Side-chain changes in a minibinder against a bacterial cupin

The target is a bacterial cupin with this sequence: MKTDDLIRLLDLAPLPGEGGYFRRTHEGPTDPNGRAAYSVIYYLLTPDQPRSQLHWLPIAETYHFYLGDPVEMLILEKGTSGRTLILGQDIGAGQQVQMQVPANCWHGSHLMEGGEFALLGTTMTPGYMDQDYRPADRAGLQRQFPNHAQLIQTLTGEI

The starting minibinder has this sequence: MISVAEILANVELMDKVLDAIMDGEENSLAYQMHFRVVEIKNGKGTPETEKELLEIYKKFVASQ

Backbone model:
Amino acid sequence: MKTDDLIRLLDLAPLPGEGGYFRRTHEGPTDPNGRAAYSVIYYLLTPDQPRSQLHWLPIAETYHFYLGDPVEMLILEKGTSGRTLILGQDIGAGQQVQMQVPANCWHGSHLMEGGEFALLGTTMTPGYMDQDYRPADRAGLQRQFPNHAQLIQTLTGEI
Amino acid sequence: MISVAEILANVELMDKVLDAIMDGEENSLAYQMHFRVVEIKNGKGTPETEKELLEIYKKFVASQ
């Protein structure tokens, strides 16, 4: 299956700033402050949009790997040295089909070299709002997480 | 008075701003500075963004 077919069939659009392609598929009832009880998206990484730029969210985000090639994710949590993991189908090799990024973390990801695409889903509870999103300060994150400086540079570059 | 450039060059302040985000202190002045700092550093700052940063910074200094 080609990436253009996935974009068309799933009605995906480019995600400005962060990168990749997405569509919100579900959301729960809205509270009095305008926040949905939950939100669900498709998220697609491709060779021409291979990165989710490092960003911060105040709410935990659960990732599901649906289809395609592996994705390396960087998670930068205060009080840690940072960590990486691989989203993918090869459970026997330690790849994860499901995981959660904690609230108040920076995270970003990229389609691993040679990959044709990665189709993911994410859920946030309560739901995502645009006002939550913070793009990364490369220099600041490199000072606090120096052992991941190269990957931070990769995930704060131009899309 | 302090310039936006001097605010952005202050490493200690920038680390406090980053810490406020990672601590989720959304009502703190340091947290409020972060959006403006990142927009300006990414070349997306406007005169209004810079004015807001200076105003928040002045409140932050006064609260020390």
């Amino acid at each position: 299956m080609k990436t253009d077919d996935l974009i068309r069939l799933l009605d995906l659009a480019p995600l400005p700033g962060e990168g990749g392609y997405f569509r919100r598929t579900h959301e729960g009832p809205t509270d009095p402050n305008g926040r949905a009880a939950y939100s669900v998206i498709y998220y697609l990484l491709t060779p021409d949009q291979p990165r989710s730029q490092l960003h911060w969210l105040p709410i935990a985000e659960t990732y599901h790997f649906y289809l395609g090639d592996p994705v390396e994710m960087l998670i930068l949590e205060k009080g840690t040295s940072g960590r990486t993991l691989i989203l993918g189908q090869d459970i026997g090799a330690g790849q994860q089909v499901q995981m959660q990024v904690p609230a108040n973390c920076w995270h970003g990801s990229h389609l691993m070299e040679g990959g044709e695409f990665a189709l993911l889903g994410t859920t946030m509870t309560p739901g995502y709002m645009d006002q939550d999103y913070r793009p990364a300060d490369r220099a600041g994150l490199q000072r606090q997480f120096p052992n991941h400086a190269q990957l931070i540079q990769t995930l704060t570059g131009e899309i | 008075m302090i310039s936006v450039a001097e605010i952005l060059a202050n490493v200690e302040l920038m680390d406090k701003v980053l810490d406020a985000i990672m601590d989720g202190e959304e009502n703190s002045l340091a947290y409020q500075m972060h959006f403006r700092v990142v927009e300006i550093k990414n070349g997306k700052g406007t005169p209004e963004t810079e004015k807001e940063l200076l105003e928040i910074y002045k409140k932050f200094v006064a609260s020390q």

All structures and binding effects described here are computed predictions, and none is an experimental measurement.

With the first mutant, I21M/G24P, the binder is predicted to end up binding far worse than its parent, the starting design. The binder's Ile21 lies against target Trp56 and Trp106 and makes a backbone hydrogen bond to Trp56, while Gly24, in the following loop, only grazes target Asn104. The mutant has no reliable bound position. A flexible methionine may fit the tryptophans poorly, or proline may strain the loop.

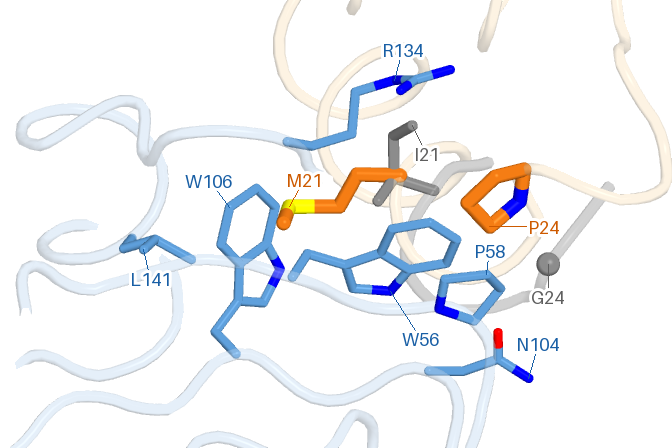
I21M/G24P laid onto the parent's pose near target Trp56, Asn104 and Trp106, with old side chains gray, new ones orange and target residues blue. Here and below, any dashes link polar atoms that lie close in one sampled model; the text follows the consensus of the predictions, so the two can differ.

When I21Y/P47S is introduced, the modelled complex is much weaker, and its geometry is uncertain. Pro47, in the binder's fourth helix, has no steady contact with the target. Suspicion therefore falls on Tyr21, which may be too bulky for the space beside the tryptophans, although an effect of Ser47 on the fold cannot be excluded.

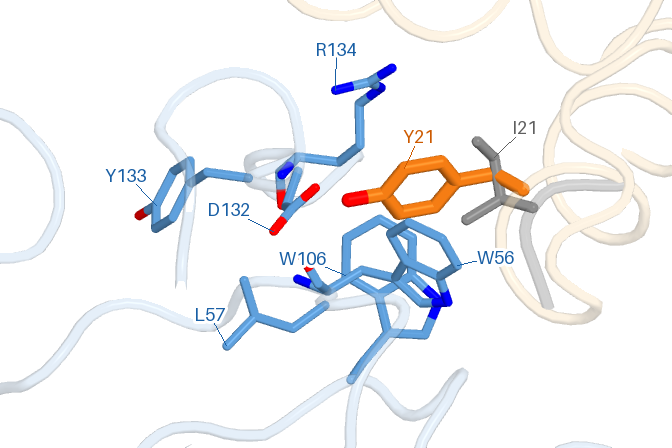
I21Y laid onto the parent's pose near target Trp56, Trp106 and Arg134.

With D19Y/D23Y, the binder is expected to hold the target far less firmly. Both aspartates sit on the binder's second helix and form salt bridges with target Lys78, and Asp19 also hydrogen-bonds to target Gln144. The tyrosines cannot be placed with confidence, but trading two small acids for large neutral rings plausibly spoils the match to the lysine.

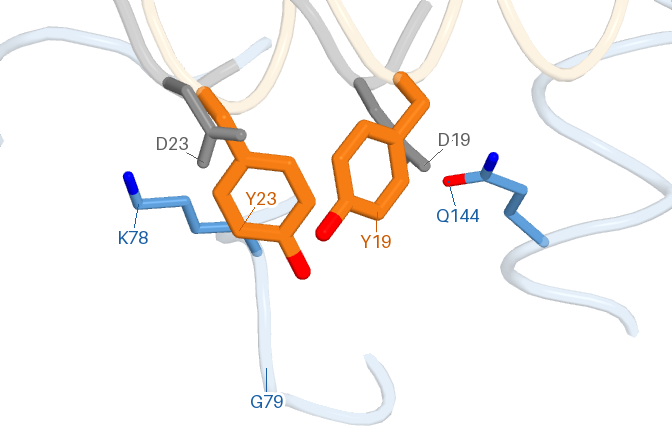
D19Y/D23Y with target Lys78, Gly79 and Gln144.

With I21Y/M22E in place, the binder falls far short of the parent in predicted binding and finds no clear pose. The parent's Met22 rests against target Lys78, Trp106 and Phe145. Glutamate could in principle pair with the lysine, but burying its charge beside aromatic rings may be costly. Tyr21 has already appeared in a poor mutant, so the blame cannot be assigned.

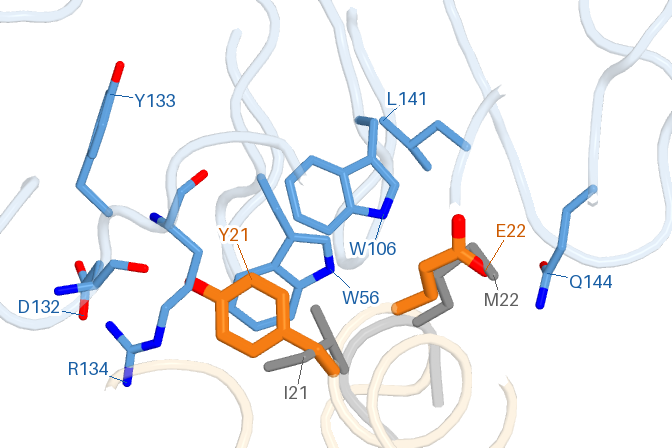
I21Y/M22E laid onto the parent's pose near target Trp56, Trp106 and Arg134.

Predicted affinity for D15Y/F35R is severely compromised. Asp15, on the binder's second helix, forms a salt bridge with target Arg143, and Phe35, on the third, just brushes target Arg134. No dependable complex emerges. Charge offers a likely explanation, since the mutant removes an acid from beside one target arginine and brings a positive charge near another.

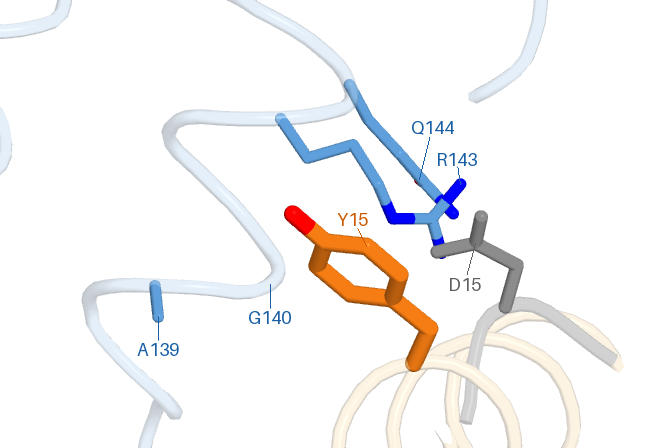
D15Y with target Gly140, Arg143 and Gln144.

As for L18R/I21T, the binder ends up with far worse computed binding and no settled position. Leu18, in the middle of the binder's second helix, nestles among target Trp106, Gly140, Leu141 and Gln144. Arginine would push a charge into this largely nonpolar patch, while threonine at 21 would offer the tryptophans less hydrophobic surface.

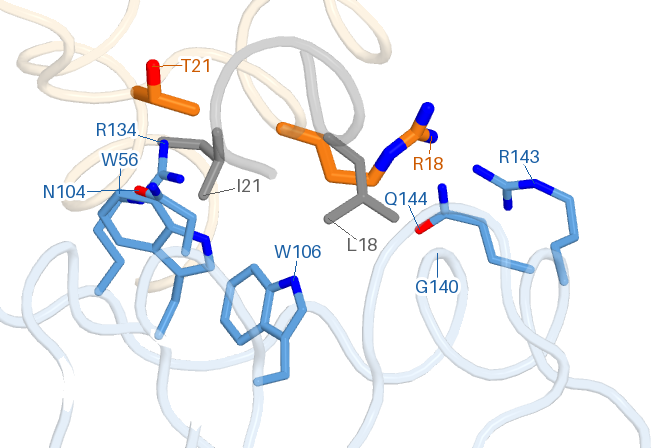
L18R/I21T with target Trp56, Trp106, Gly140 and Gln144.

When D15H/V38I is introduced, the complex is predicted to be much weaker, and the new contacts cannot be assigned. Histidine cannot supply the negative charge that binder Asp15 presents to target Arg143. Val38, on the binder's third helix, sits against target Pro135, where the extra carbon of isoleucine might also cause crowding.

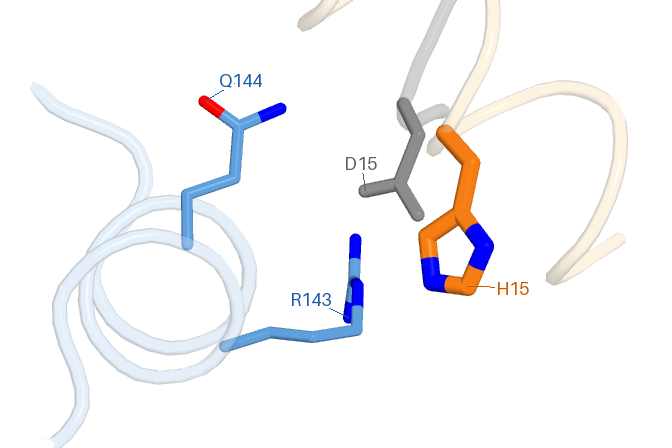
D15H with target Arg143 and Gln144.

With M22I/H34R, the modelled binder holds the target far less firmly and in no well-defined orientation. Isoleucine branches close to the backbone and may not fit where binder Met22 does. His34, on the third helix, lies against target Trp106 and Arg134, so an arginine there could meet a like charge. Either change might account for the loss.

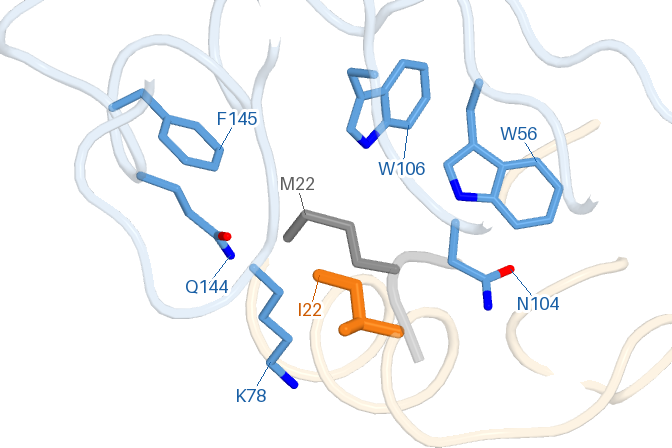
M22I laid onto the parent's pose near target Lys78, Trp106 and Phe145.

With L18G/V38A in place, the binder is predicted to underperform the parent by a wide margin, with no trustworthy pose. Both changes remove nonpolar bulk, from the patch around target Trp106 and Leu141 and from beside target Pro135. Lost packing is a reasonable explanation, and glycine may also loosen the binder's helix.

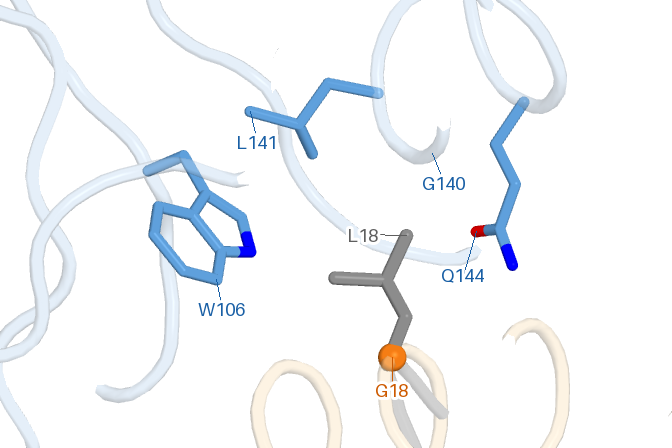
L18G laid onto the parent's pose near target Trp106, Gly140, Leu141 and Gln144.

Expected affinity for L18M/G24A is compromised, though less severely than for the preceding mutants. The bound arrangement is again uncertain. Methionine keeps binder position 18 hydrophobic, which may soften the loss, but it lacks leucine's branched shape. Alanine could separately restrict the loop near target Asn104.

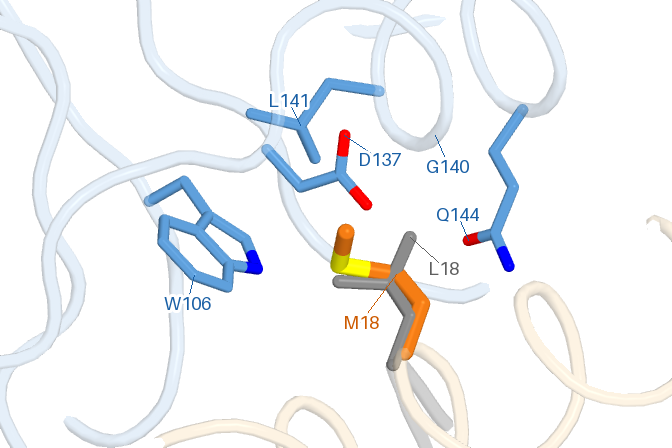
L18M with target Trp106, Gly140, Leu141 and Gln144.

As for K58E, the binder is predicted to bind about as well as before. Position 58 lies on the binder's fourth helix, and neither lysine nor glutamate makes lasting contact with the target, which probably explains why a charge reversal matters so little. The change is not kept.

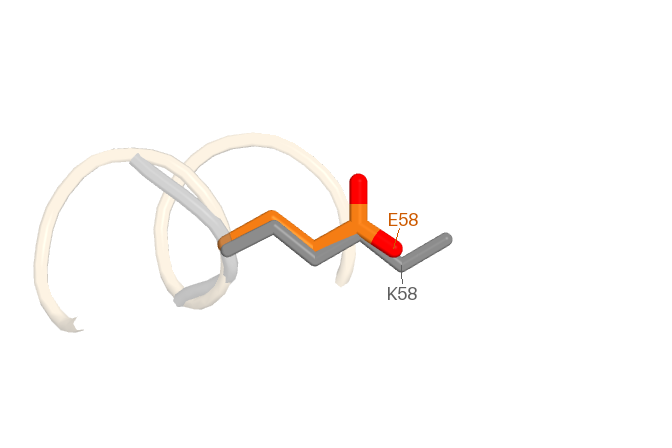
K58E, with no target residue close enough to be drawn.

When L18M/K41Q is introduced, the computed complex is much weaker and poorly defined. Besides replacing Leu18, this mutant removes the charge that Lys41, on the binder's third helix, uses to pair with target Asp137. The drop is larger than for L18M/G24A, hinting that this salt bridge matters, although K41Q is not tested alone.

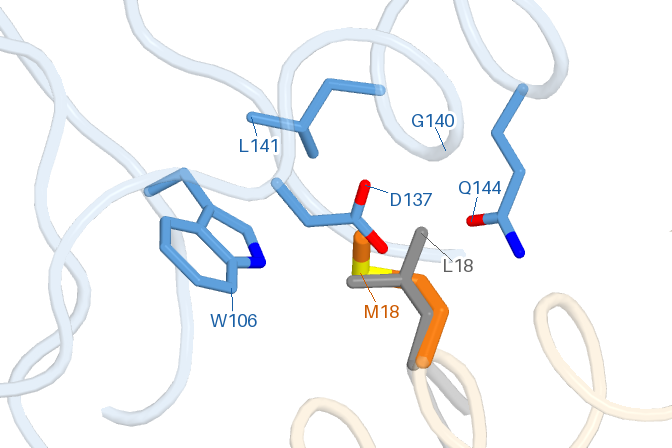
L18M with target Trp106, Asp137 and Leu141.

With N42F, the binder is expected to hold the target about as firmly as the parent does. Asn42, on the third helix, only skims target Pro135 and Ala136, whereas phenylalanine settles against Pro135. Elsewhere, binder Phe35 gains contact with target Arg134, and binder Ile21 loses contact with target Trp106. These shifts may cancel out, and the starting design remains the parent.

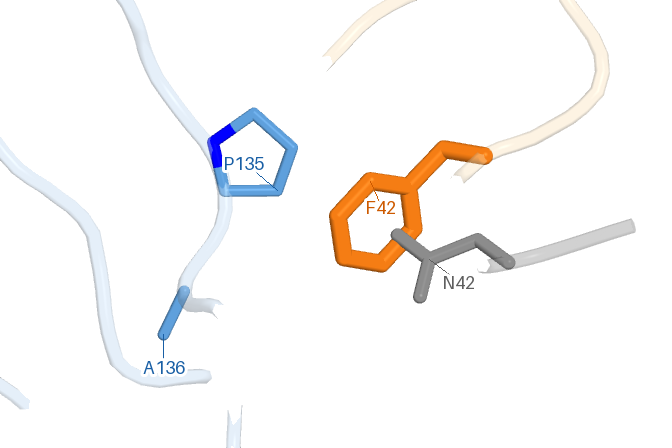
N42F with target Pro135 and Ala136.

With D19P/F35Y in place, the binder lags far behind the parent in predicted binding and cannot be positioned reliably. Proline gives up the links from binder Asp19 to target Lys78 and Gln144 and, lacking a backbone amide hydrogen, probably disrupts the second helix. Adding a hydroxyl at binder position 35 looks milder, but its share is unknown.

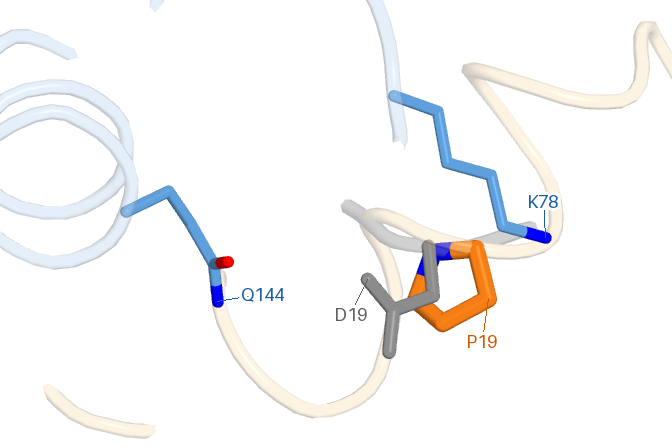
D19P with target Lys78 and Gln144.

Predicted affinity for V11E is improved. Val11, early in the binder's second helix, leans on target Arg143. Glutamate keeps that contact and adds a salt bridge to the arginine, which already pairs with binder Asp15 one turn along. Binder Phe35 also gains contact with target Arg134 as Ile21 loses target Trp106, but the same shifts accompany N42F without a net benefit, so the new charge pair is the likelier cause. This mutant becomes the parent.

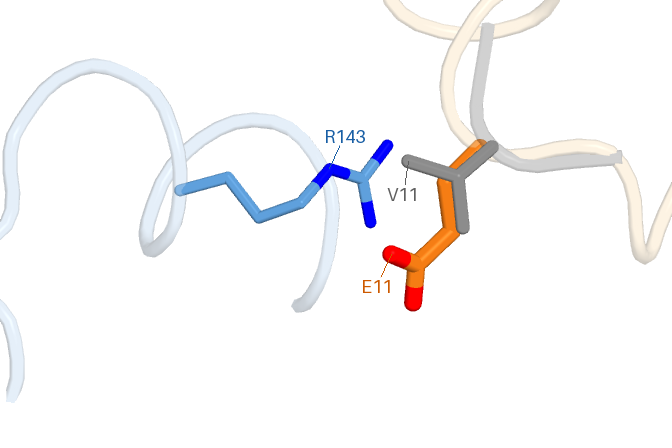
V11E with target Arg143.

As for M22S/Y31E, the binder is predicted to end up binding better than the V11E parent. Ser22 exchanges methionine's packing for a hydrogen bond to target Trp106 and a backbone hydrogen bond to target Trp56. On the third helix, Tyr31 rests on Trp56, whereas Glu31 forms a salt bridge with target Arg134.

Neighbouring binder residues adjust as well. Ile21 loses its packing and backbone bond with Trp56 and lies against Trp106 and Arg134, while His34 leaves Trp106 and hydrogen-bonds to the backbone of target Pro135. Well-matched polar partners seem to repay the lost packing, though neither change can be credited alone. Both are carried forward with V11E.

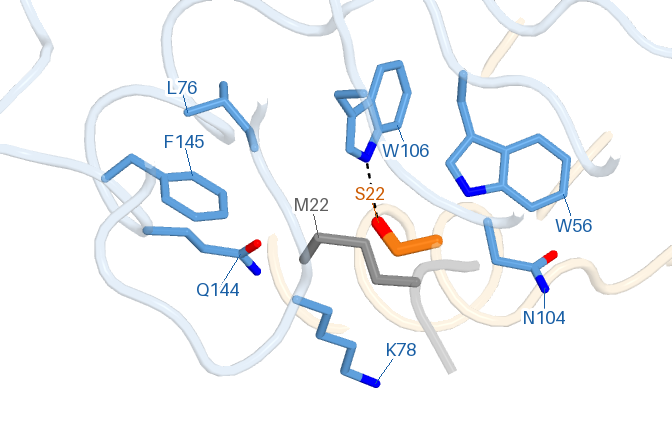
M22S with target Trp56, Lys78, Trp106 and Phe145.

When I21R is introduced into this parent, the modelled complex is much weaker and has no convincing pose. Here the loss can be traced to position 21 alone. The binder's isoleucine lies against target Trp106 and Arg134, so arginine probably sacrifices a compact nonpolar fit while bringing two positive charges together.

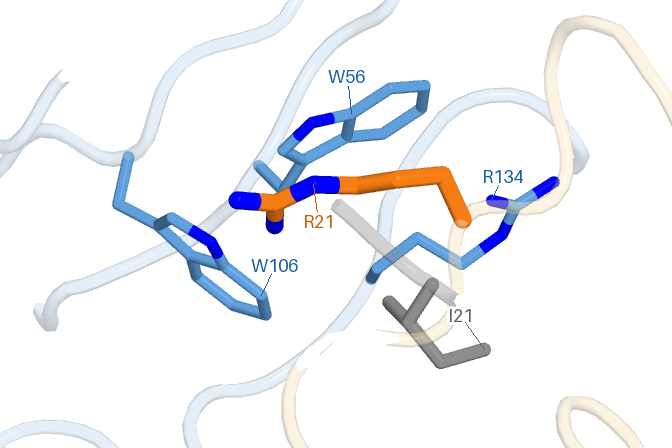
I21R laid onto the parent's pose near target Trp56, Trp106 and Arg134.

With D15K, the binder is predicted to hold the target far less firmly, and its placement becomes uncertain. Lysine likely turns the attraction between binder Asp15 and target Arg143 into repulsion, and nearby binder Glu11 does not rescue it. Together with the mutants carrying tyrosine or histidine here, this suggests that position 15 needs its negative charge.

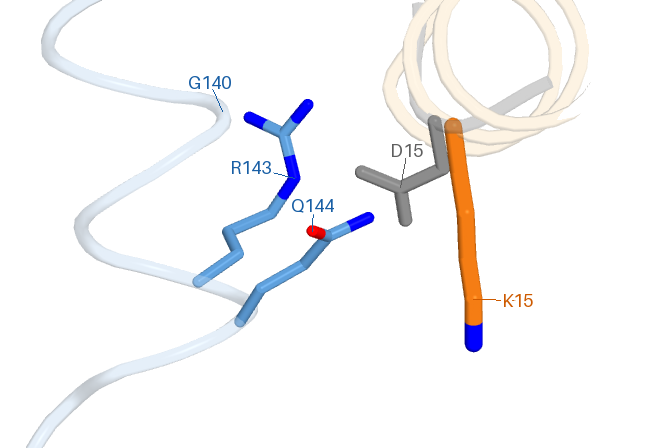
D15K with target Gly140, Arg143 and Gln144.

With H34Y/F35M in place, the binder outperforms the parent in predicted binding. Tyr34 keeps histidine's hydrogen bond to the backbone of target Pro135, adds another to the backbone of Asp137, and fits against Trp106 and Asp137. Met35 touches target Arg134 and Pro135, as Phe35 does in the parent. Binder Ile21 regains contact with target Trp56, while Ser22 loses its backbone bond there. The contacts point to tyrosine's longer reach as a possible source of the gain, but the two changes are not separated. Both are kept.

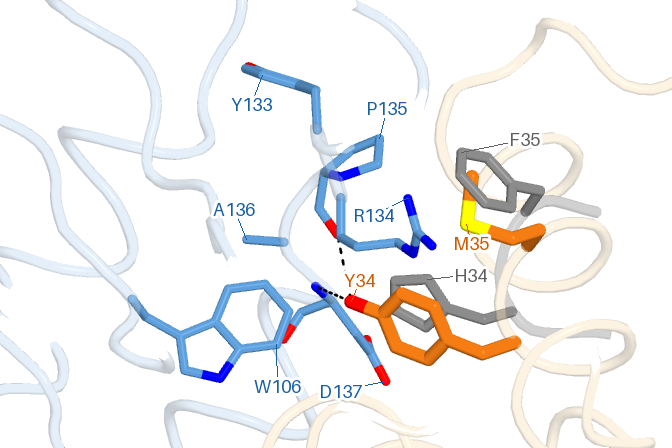
H34Y/F35M with target Trp106, Arg134, Pro135 and Asp137.

The best design overall is V11E/M22S/Y31E/H34Y/F35M, which is predicted to bind far better than the starting design and has a confidently modelled interface. Its sequence is: MISVAEILANEELMDKVLDAISDGEENSLAEQMYMRVVEIKNGKGTPETEKELLEIYKKFVASQ

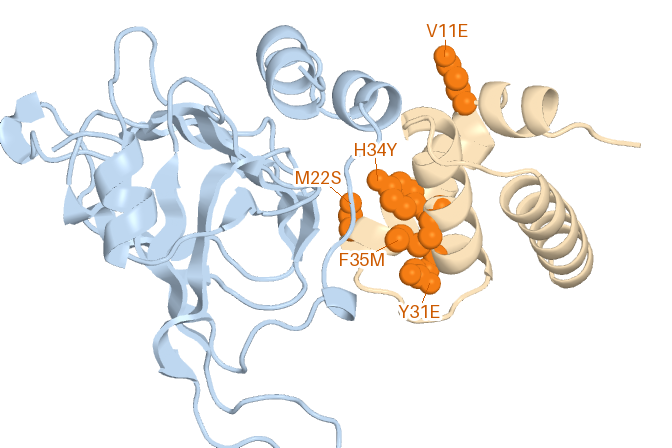
The whole final complex, with the target pale blue, the binder pale orange and the side chains that differ from the start as orange spheres.

Against this cupin, the predictions favor a binder whose second and third helices present a compact hydrophobic centre ringed by matching charges. At the centre, binder Leu18 fits against target Trp106, Gly140, Leu141 and Gln144, and binder Ile21 against Trp56, Trp106 and Arg134. Every mutant that replaces either of these branched side chains fares worse, although most also carry a second change.

Around that centre, the predictions favor acids facing the target's basic residues: Glu11 and Asp15 at Arg143, Asp23 at Lys78, and Glu31 at Arg134. All form salt bridges in the final model except Glu11, which there only rests against the arginine. Binder Asp19 hydrogen-bonds to target Gln144, and binder Lys41 supplies the positive partner for target Asp137. A small hydrogen-bonding serine at 22 is favored in combination with Glu31. So is a tyrosine at 34, which reaches the backbone of the target's Pro135 to Asp137 loop, in combination with nonpolar Met35 and Val38 over Pro135.

The predictions argue against positive charge at binder positions 15 and 21. With less certainty, because the evidence comes from paired changes, they also disfavor arginine at 18, 34 or 35, tyrosine at 21, glycine or proline within the second helix, and removal of the charges at 19, 23 and 41. Extra bulk at the edge of the interface at 42 and a charge reversal away from it at 58 bring no predicted advantage.